# A helical minibinder against response regulator rcp1

The surface we started from, on response regulator rcp1 from Spirosomataceae, ran from a cluster of aspartates, across a patch of tyrosine, leucine and proline, to the start of another helix. An 88-residue minibinder laid two helices over it. Everything said here about binding was inferred from predicted structures, and nothing was measured.

The target sequence, possibly one domain of the protein: MTQSTIFLVDDDDDDIYLAQLTFTKHFPAWALTSFCDGQALIDHLSEHPNAALPNLIILDLNMPRLTGFETLAALKAHPAWQQVPVAILTTSSTADDRERSYALGACAFMTKPATVEQLATIIVEGETLCNPE

The starting binder: NEELRREIFEIFKEVYRDAYEAKKEVAREKRQLERRRDNDEEKRRRLERLEIIEFILDIITEELEQIERELFRDRRRRRRRRRRRRRR

Here is the predicted structure of the unmutated complex.
Amino acid sequence: MTQSTIFLVDDDDDDIYLAQLTFTKHFPAWALTSFCDGQALIDHLSEHPNAALPNLIILDLNMPRLTGFETLAALKAHPAWQQVPVAILTTSSTADDRERSYALGACAFMTKPATVEQLATIIVEGETLCNPE
Amino acid sequence: NEELRREIFEIFKEVYRDAYEAKKEVAREKRQLERRRDNDEEKRRRLERLEIIEFILDIITEELEQIERELFRDRRRRRRRRRRRRRR
């Protein structure tokens, strides 16, 4: 990877704004690029087939146009994109949503708000948030 | 005991979530005020108050995260993380 980039897919402007502040303060070596829905992400990836992929996609489930589940499925069905790790960050706390996310290929599931420690784990240390305490 | 630890963890999660929601509200209000074209003294004082509140909320969330690390960390996971970090 020639860049350290994370994609955030979330339709909540306030969550995006706070995430940008968090990354500026605690993860300054990482560029955070945001997309307001899953379709915007898919369009971006489709329009740049030879560009470097992000190191991680953080994906909200509750989005109107292309839901997080639909976006995750599309990412993992595509041969070029399936290798990108996807972590879920959502307001949902149900076991069904967690299980479905992992079944579709997510590597982590976090409930909003994510702490700096949780983000550090998925970004720099490779631990998944699926291990219970 | 484990029951007390679990209760404290649930209270922590609630307090942290409430502080985060307050941070969202402050950020939203700041952005709305910054979009206003008038530049009177009331706007300036309101923005200053919001910045103070934001600073306090940042401190609160940072302290809550520190408390979480100190009270709930796993010793085995700490050793594994230290091995992966090249510290001198």

Every mutation was in the binder, and each trial was built on and compared with the best design so far, which we will call the template.

## The aspartate cluster and its neighbors

We begin with Y20H, in the first helix. Y20 hydrogen-bonded to the target's D15 and rested against its L18 and P113. With Y20H, predicted binding went down sharply, and no reliable complex emerged. Histidine is shorter and more polar, so it probably could not both reach the aspartate and cover the nonpolar patch.

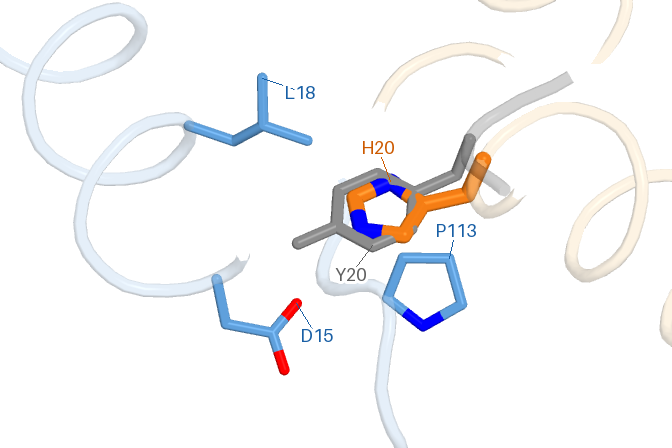
Y20H beside the target's D15, L18 and P113, with the old side chain gray, the new one orange and target residues blue. Only one of the repeated predictions is pictured each time, with dashes for its possible hydrogen bonds; the discussion ignores those that don't recur across predictions.

Farther along that helix came R31W. R31 formed a salt bridge with the target's D14 and leaned on its Y17. Given R31W, the model expected greatly diminished binding and could not place the binder with confidence. Tryptophan can pack against tyrosine but has no charge to offer an aspartate, which may explain the loss.

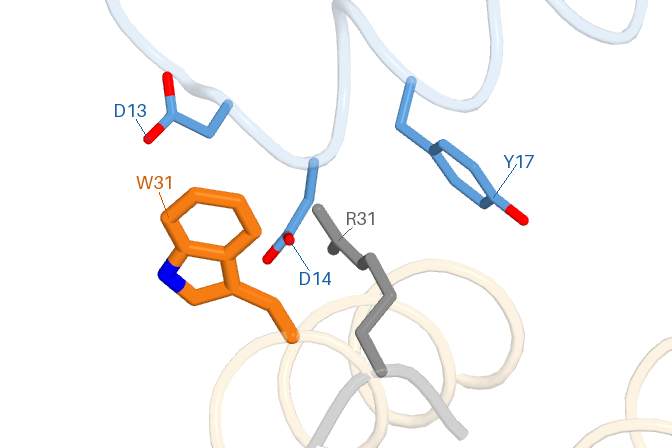
R31W with the target's D13, D14 and Y17.

## Along the second helix

The next trial was E65D/R76W/R83E. E65 lay against the target's T115 and V116 and hydrogen-bonded to the V116 backbone, while neither arginine had a steady partner. When this trio was modeled, the complex was stabilized, and it became the template.

The pose shifted. D65 still touched V116, W76 settled against the target's E117 and Q118, and E83 made a salt bridge with its R98 and a hydrogen bond with its Y102. Binder E68 also picked up T115. Extending the interface probably helped, though no single mutation can take the credit.

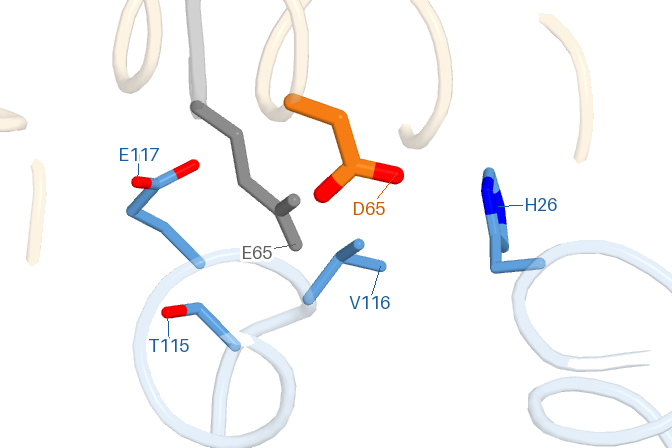
E65D with the target's H26, T115, V116 and E117.

A27S/R87K/R88K involved both helices and the binder's tip. A27 sat against the target's Y17, R87 grazed its P132, and R88 had no regular contact. With these mutations, computed binding fell steeply, leaving no trustworthy pose. Serine may have been too polar beside the tyrosine ring, but the lysines could also have contributed.

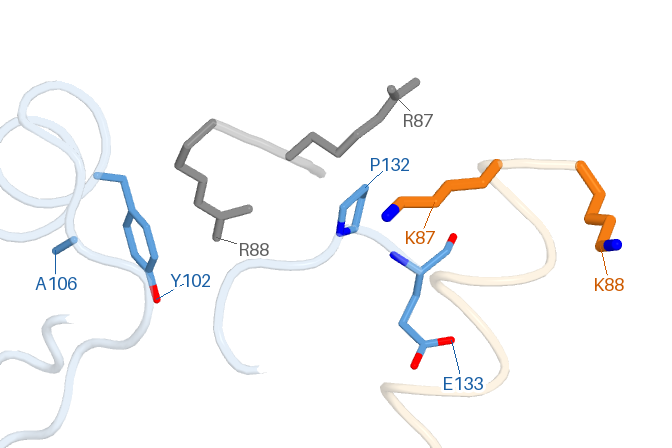
R87K/R88K, laid onto the template's pose, near the target's Y102, A106, P132 and E133.

## Charged contacts on both helices

R28M replaced an arginine in the first helix that formed a salt bridge with the target's D14. Given this mutation, the model expected far weaker binding and found no convincing arrangement. Methionine is long and flexible too, but neutral, so the charge was probably what mattered.

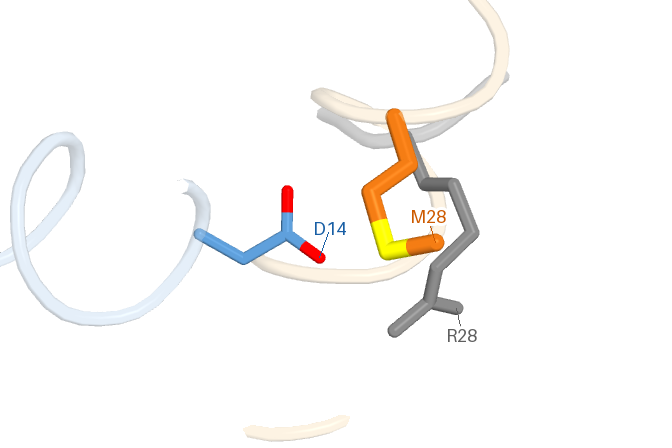
R28M, laid onto the template's pose, beside the target's D14.

R85H lay near the binder's tail, where R85 rested on the target's terminal E133. When it was modeled, the complex was essentially unaffected, and the template stayed. Histidine only brushed E133, while binder R28 added packing on the target's D14 and R84 on its E125. The E133 contact apparently counted for little.

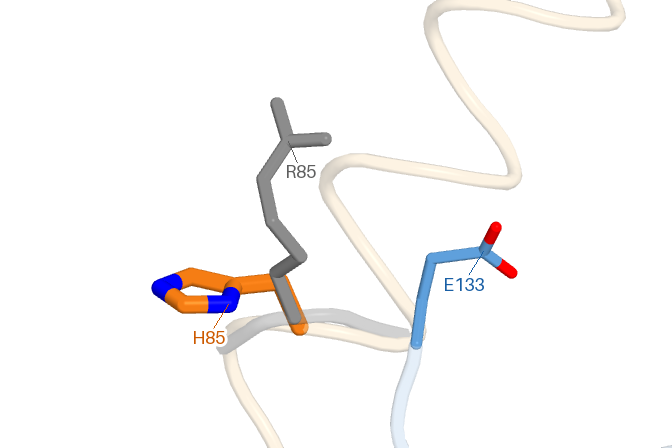
R85H next to the target's E133.

Then came D65I/R73M/R80G, all in the second helix. D65 touched the target's V116, and R73 its E117. R80 paired with the target's E125, lay against T121 and hydrogen-bonded to the backbones of C107 and L129. With this set, predicted binding dropped a long way, and no dependable pose remained. Glycine removes all of R80's side chain and tends to loosen helices, making it a plausible but unproven culprit.

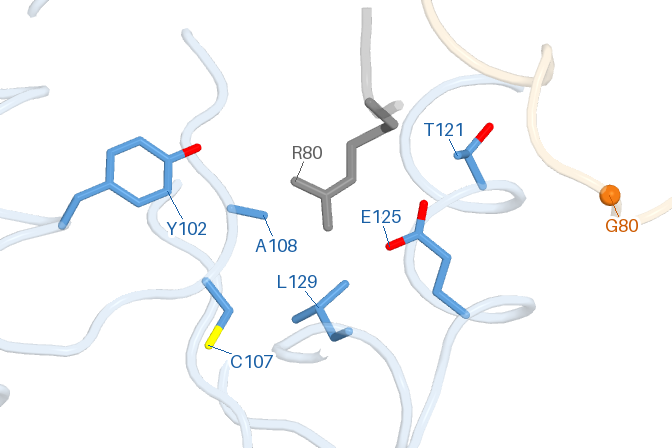
R80G, laid onto the template's pose, with the target's Y102, C107, A108, T121, E125 and L129.

## Around the target's L18 and P113

In K24R/R31K/E54Y, K24 had bridged the target's D12 and D15 while lying against D14 and L18. R31 had paired with D14, and E54 had skimmed the target's Y17. Given these mutations, the model expected much poorer binding, with no credible placement. Both basic positions kept their charge, so side-chain shape may matter among these aspartates, although the new tyrosine could equally have been responsible.

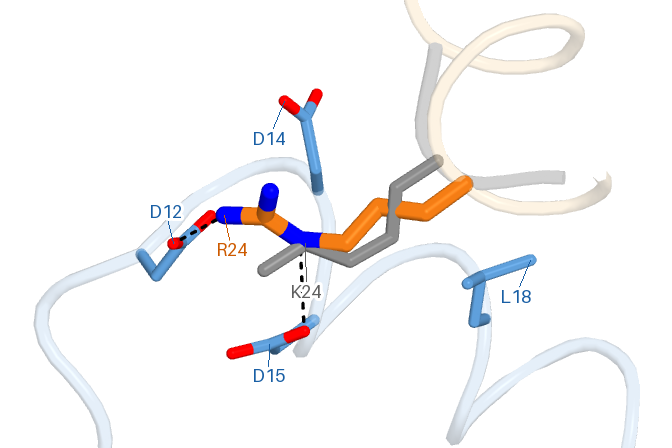
K24R among the target's D12, D14, D15 and L18.

K13M/R17S/E54F also spanned both helices. K13 had no lasting contact, binder R17 rested on the target's P113, and E54 hardly reached the target's Y17. When the combination was modeled, the complex was stabilized, and all three mutations were carried forward.

M13 now lay on the target's T115, S17 still met P113, and F54 covered L18 and L21. Binder D58 gained a salt bridge with the target's K25, and R85 let go of E133. A phenyl ring suits exposed leucines much better than a carboxylate does, so nonpolar burial is a reasonable explanation, though F54 was never tested alone.

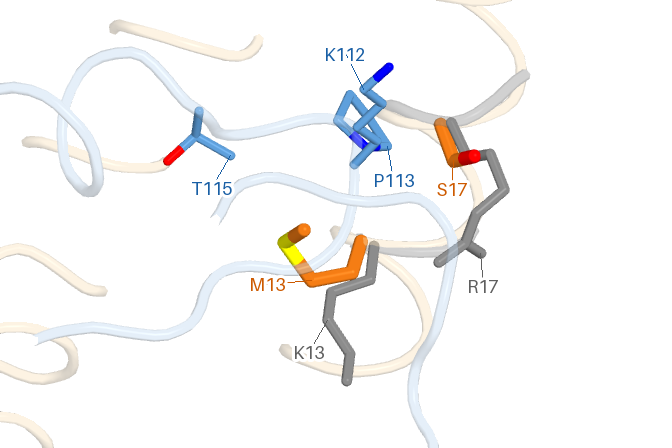
R17S and K13M with the target's K112, P113 and T115.

## The stretch from P113 to T121

E68H/R69D/R77Q changed the middle of the second helix. E68 hydrogen-bonded to the target's T115 and the backbone of E117, packing against both. R69 formed a salt bridge with E117, and R77 just reached T121. With these mutations, predicted binding went down, so the template stood.

H68 kept the packing without the hydrogen bonds, and Q77 hydrogen-bonded to E117 and T121. D69, however, put a negative charge beside E117, and that switch from attraction to repulsion probably contributed.

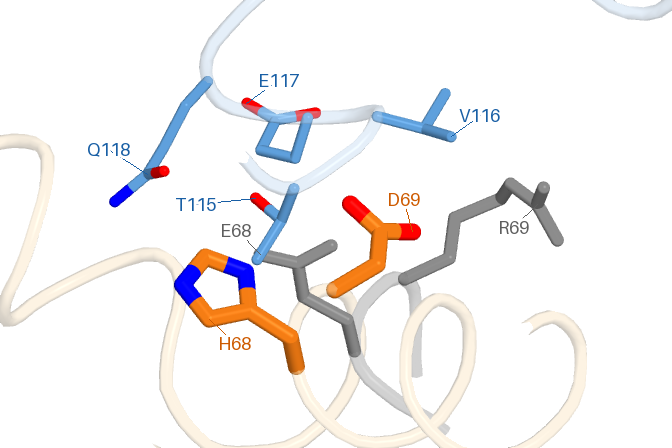
E68H and R69D facing the target's T115, V116, E117 and Q118.

Y16R took us back to the first helix, where Y16 lay across the target's P113 and T115. Given Y16R, the model expected diminished binding. Arginine still touched P113 and hydrogen-bonded to its backbone, but left T115, and binder M13 and S17 lost their contacts too. A flat ring seemed to seat this end of the helix better than a flexible, charged chain.

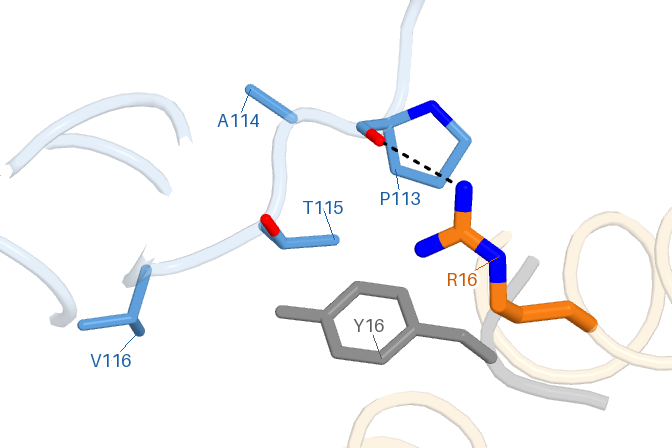
Y16R with the target's P113, A114, T115 and V116.

## Charge pairs across the interface

Next was K24A/E83M/R87K. K24 reached into the aspartate cluster, pairing with the target's D12 and D15. E83 engaged the target's R98 and Y102, and R87 also rested on Y102. When these mutations were modeled, the complex was strongly destabilized and its geometry uncertain. Alanine and methionine cannot form salt bridges, so lost charge pairing at distant sites was the likely cost.

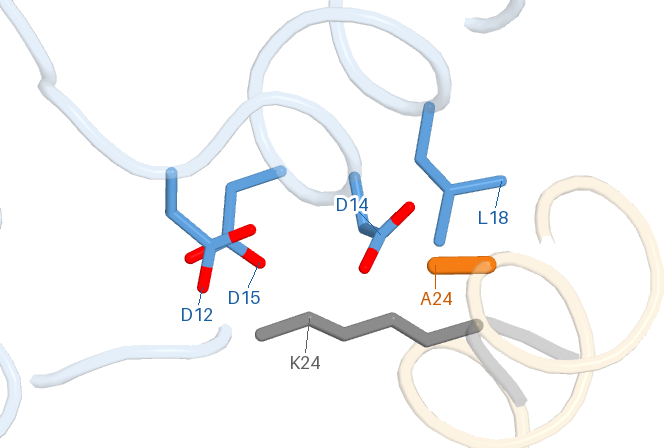
K24A, laid onto the template's pose, with the target's D12, D14, D15 and L18.

In A27L/E62K/D65R, A27 had nestled against the target's Y17, E62 had paired with its K25 and hydrogen-bonded to H26, and D65 had touched V116. With this trio, computed binding went far down, and the binder found no clear resting place. Lysine would face the like charge of K25, while leucine and arginine might crowd spots that had held short side chains. The trial could not separate these effects.

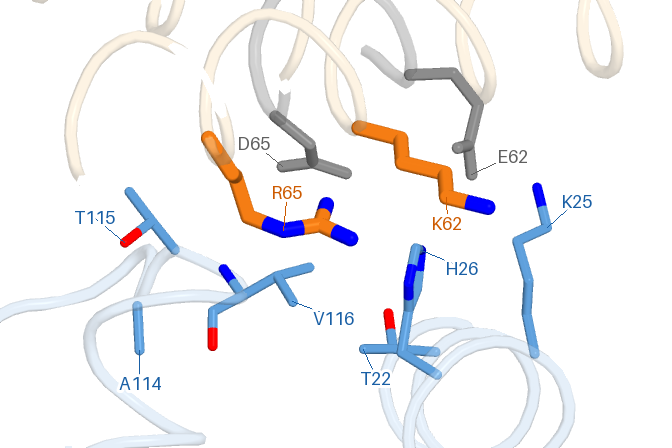
D65R and E62K, laid onto the template's pose, near the target's T22, K25, H26, T115 and V116.

Y16A/R28K/E83R altered the ring on the target's P113 and T115, an arginine paired with its D14, and the glutamate paired with its R98. Given these mutations, the model expected severely diminished binding and offered no reliable structure. Alanine would leave the proline less covered, lysine has less reach than arginine, and R83 could repel R98. Any of these might have contributed.

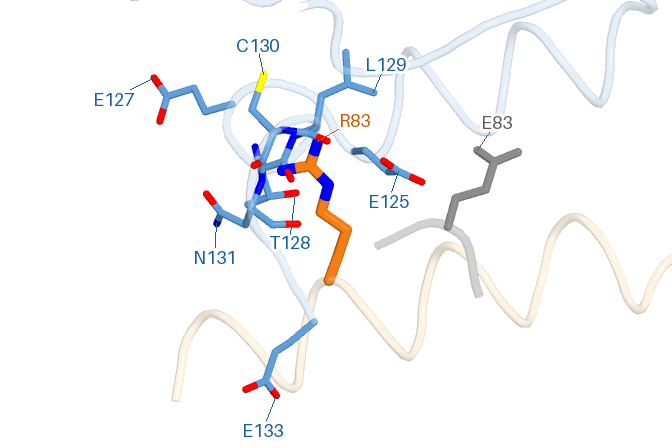
E83R, laid onto the template's pose, with the target's E125, T128, L129, C130 and E133.

## The contacts around T115

Y16K/E62D/R87K revisited Y16 on the target's P113 and T115, E62 at its K25 and H26, and R87 on its Y102. When this set was modeled, the complex was greatly destabilized. K16 scarcely reached T115, the shorter D62 only grazed K25, and K87 moved to the target's P132. Binder M13 and S17 lost their contacts, as with Y16R, suggesting again that the ring helped position its neighbors.

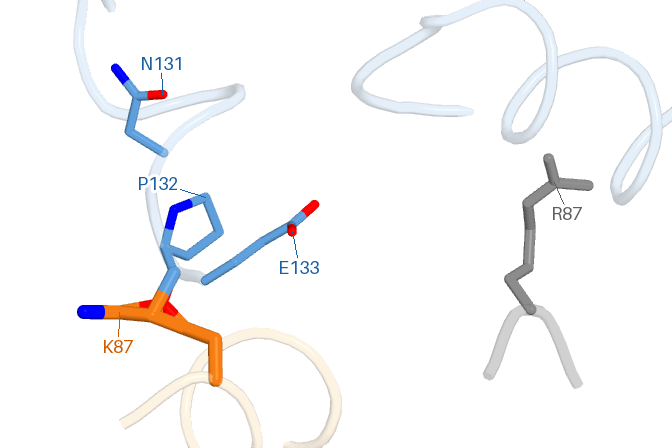
R87K, with the old binder laid onto the new pose, near the target's N131, P132 and E133.

E68F replaced the glutamate that packed against and hydrogen-bonded to the target's T115 and E117. With E68F, predicted binding went up, and this became the template.

The ring spread across T115, E117 and Q118. Binder D65 gained a hydrogen bond to the target's V116 backbone, and W76 left E117 and met M110, although E62 lost its bond to H26. Broader packing, with less negative charge beside E117, probably outweighed the lost hydrogen bonds.

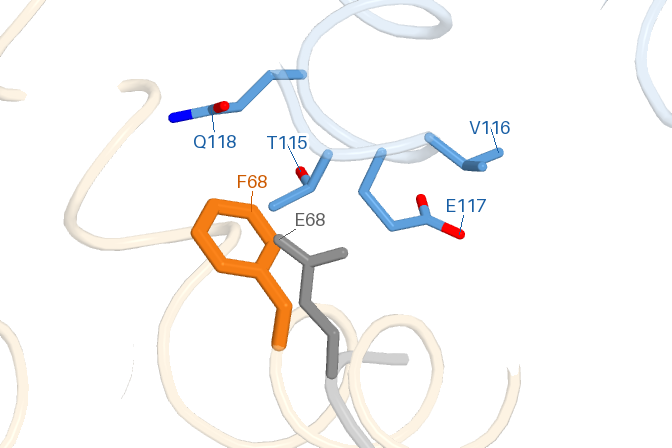
E68F with the target's T115, V116, E117 and Q118.

D65M/F68K/R87W changed that ring, together with D65 at the target's V116 and R87 on its Y102. Given these mutations, the model expected much weaker binding. M65 lay on T115 instead, neither K68 nor W87 held a steady contact, and binder M13, S17 and R73 came away as well. A positive charge at 68 was evidently not enough to engage E117 here, and losing the ring's packing probably contributed.

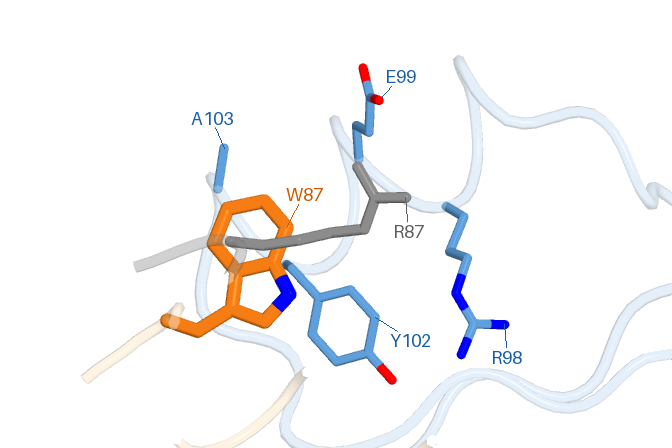
R87W near the target's R98, E99, Y102 and A103.

## What this target wants

The best design was the E68F template, which carried K13M/R17S/E54F/E65D/E68F/R76W/R83E. Its modeled interface was confident, and its predicted binding was far better than the starting binder's.

Its sequence: NEELRREIFEIFMEVYSDAYEAKKEVAREKRQLERRRDNDEEKRRRLERLEIIFFILDIITEELDQIFRELFRDRWRRRRRRERRRRR

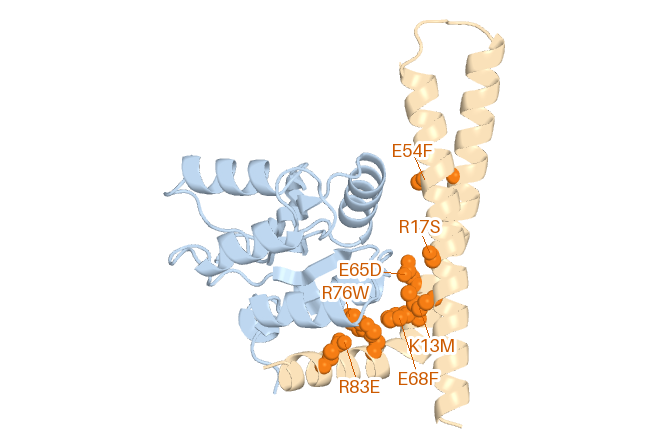
The final complex, with the target pale blue, the binder pale orange and side chains that differ from the start as orange spheres.

The predictions favored positive charge facing the target's D12, D14 and D15, supplied by binder K24, R28 and R31. They favored rings on the neighboring surface: Y16 on P113 and T115, Y20 on L18 and P113 with its hydrogen bond to D15, and F68 across T115, E117 and Q118. Single mutations supported positions 16, 20, 28, 31 and 68 most directly.

With evidence only from combined mutations, the predictions also favored binder F54 on the target's leucines, W76 near M110, and short side chains at 27 and 65. Complementary charges completed the picture, with binder E62 facing K25, R69 facing E117, R80 facing E125 and E83 facing R98. Position 85 tolerated histidine.

The predictions argued against neutralizing the basic residues at the aspartate cluster, trading the interface rings for smaller or charged side chains, and placing like charges opposite the target's K25, R98 or E117.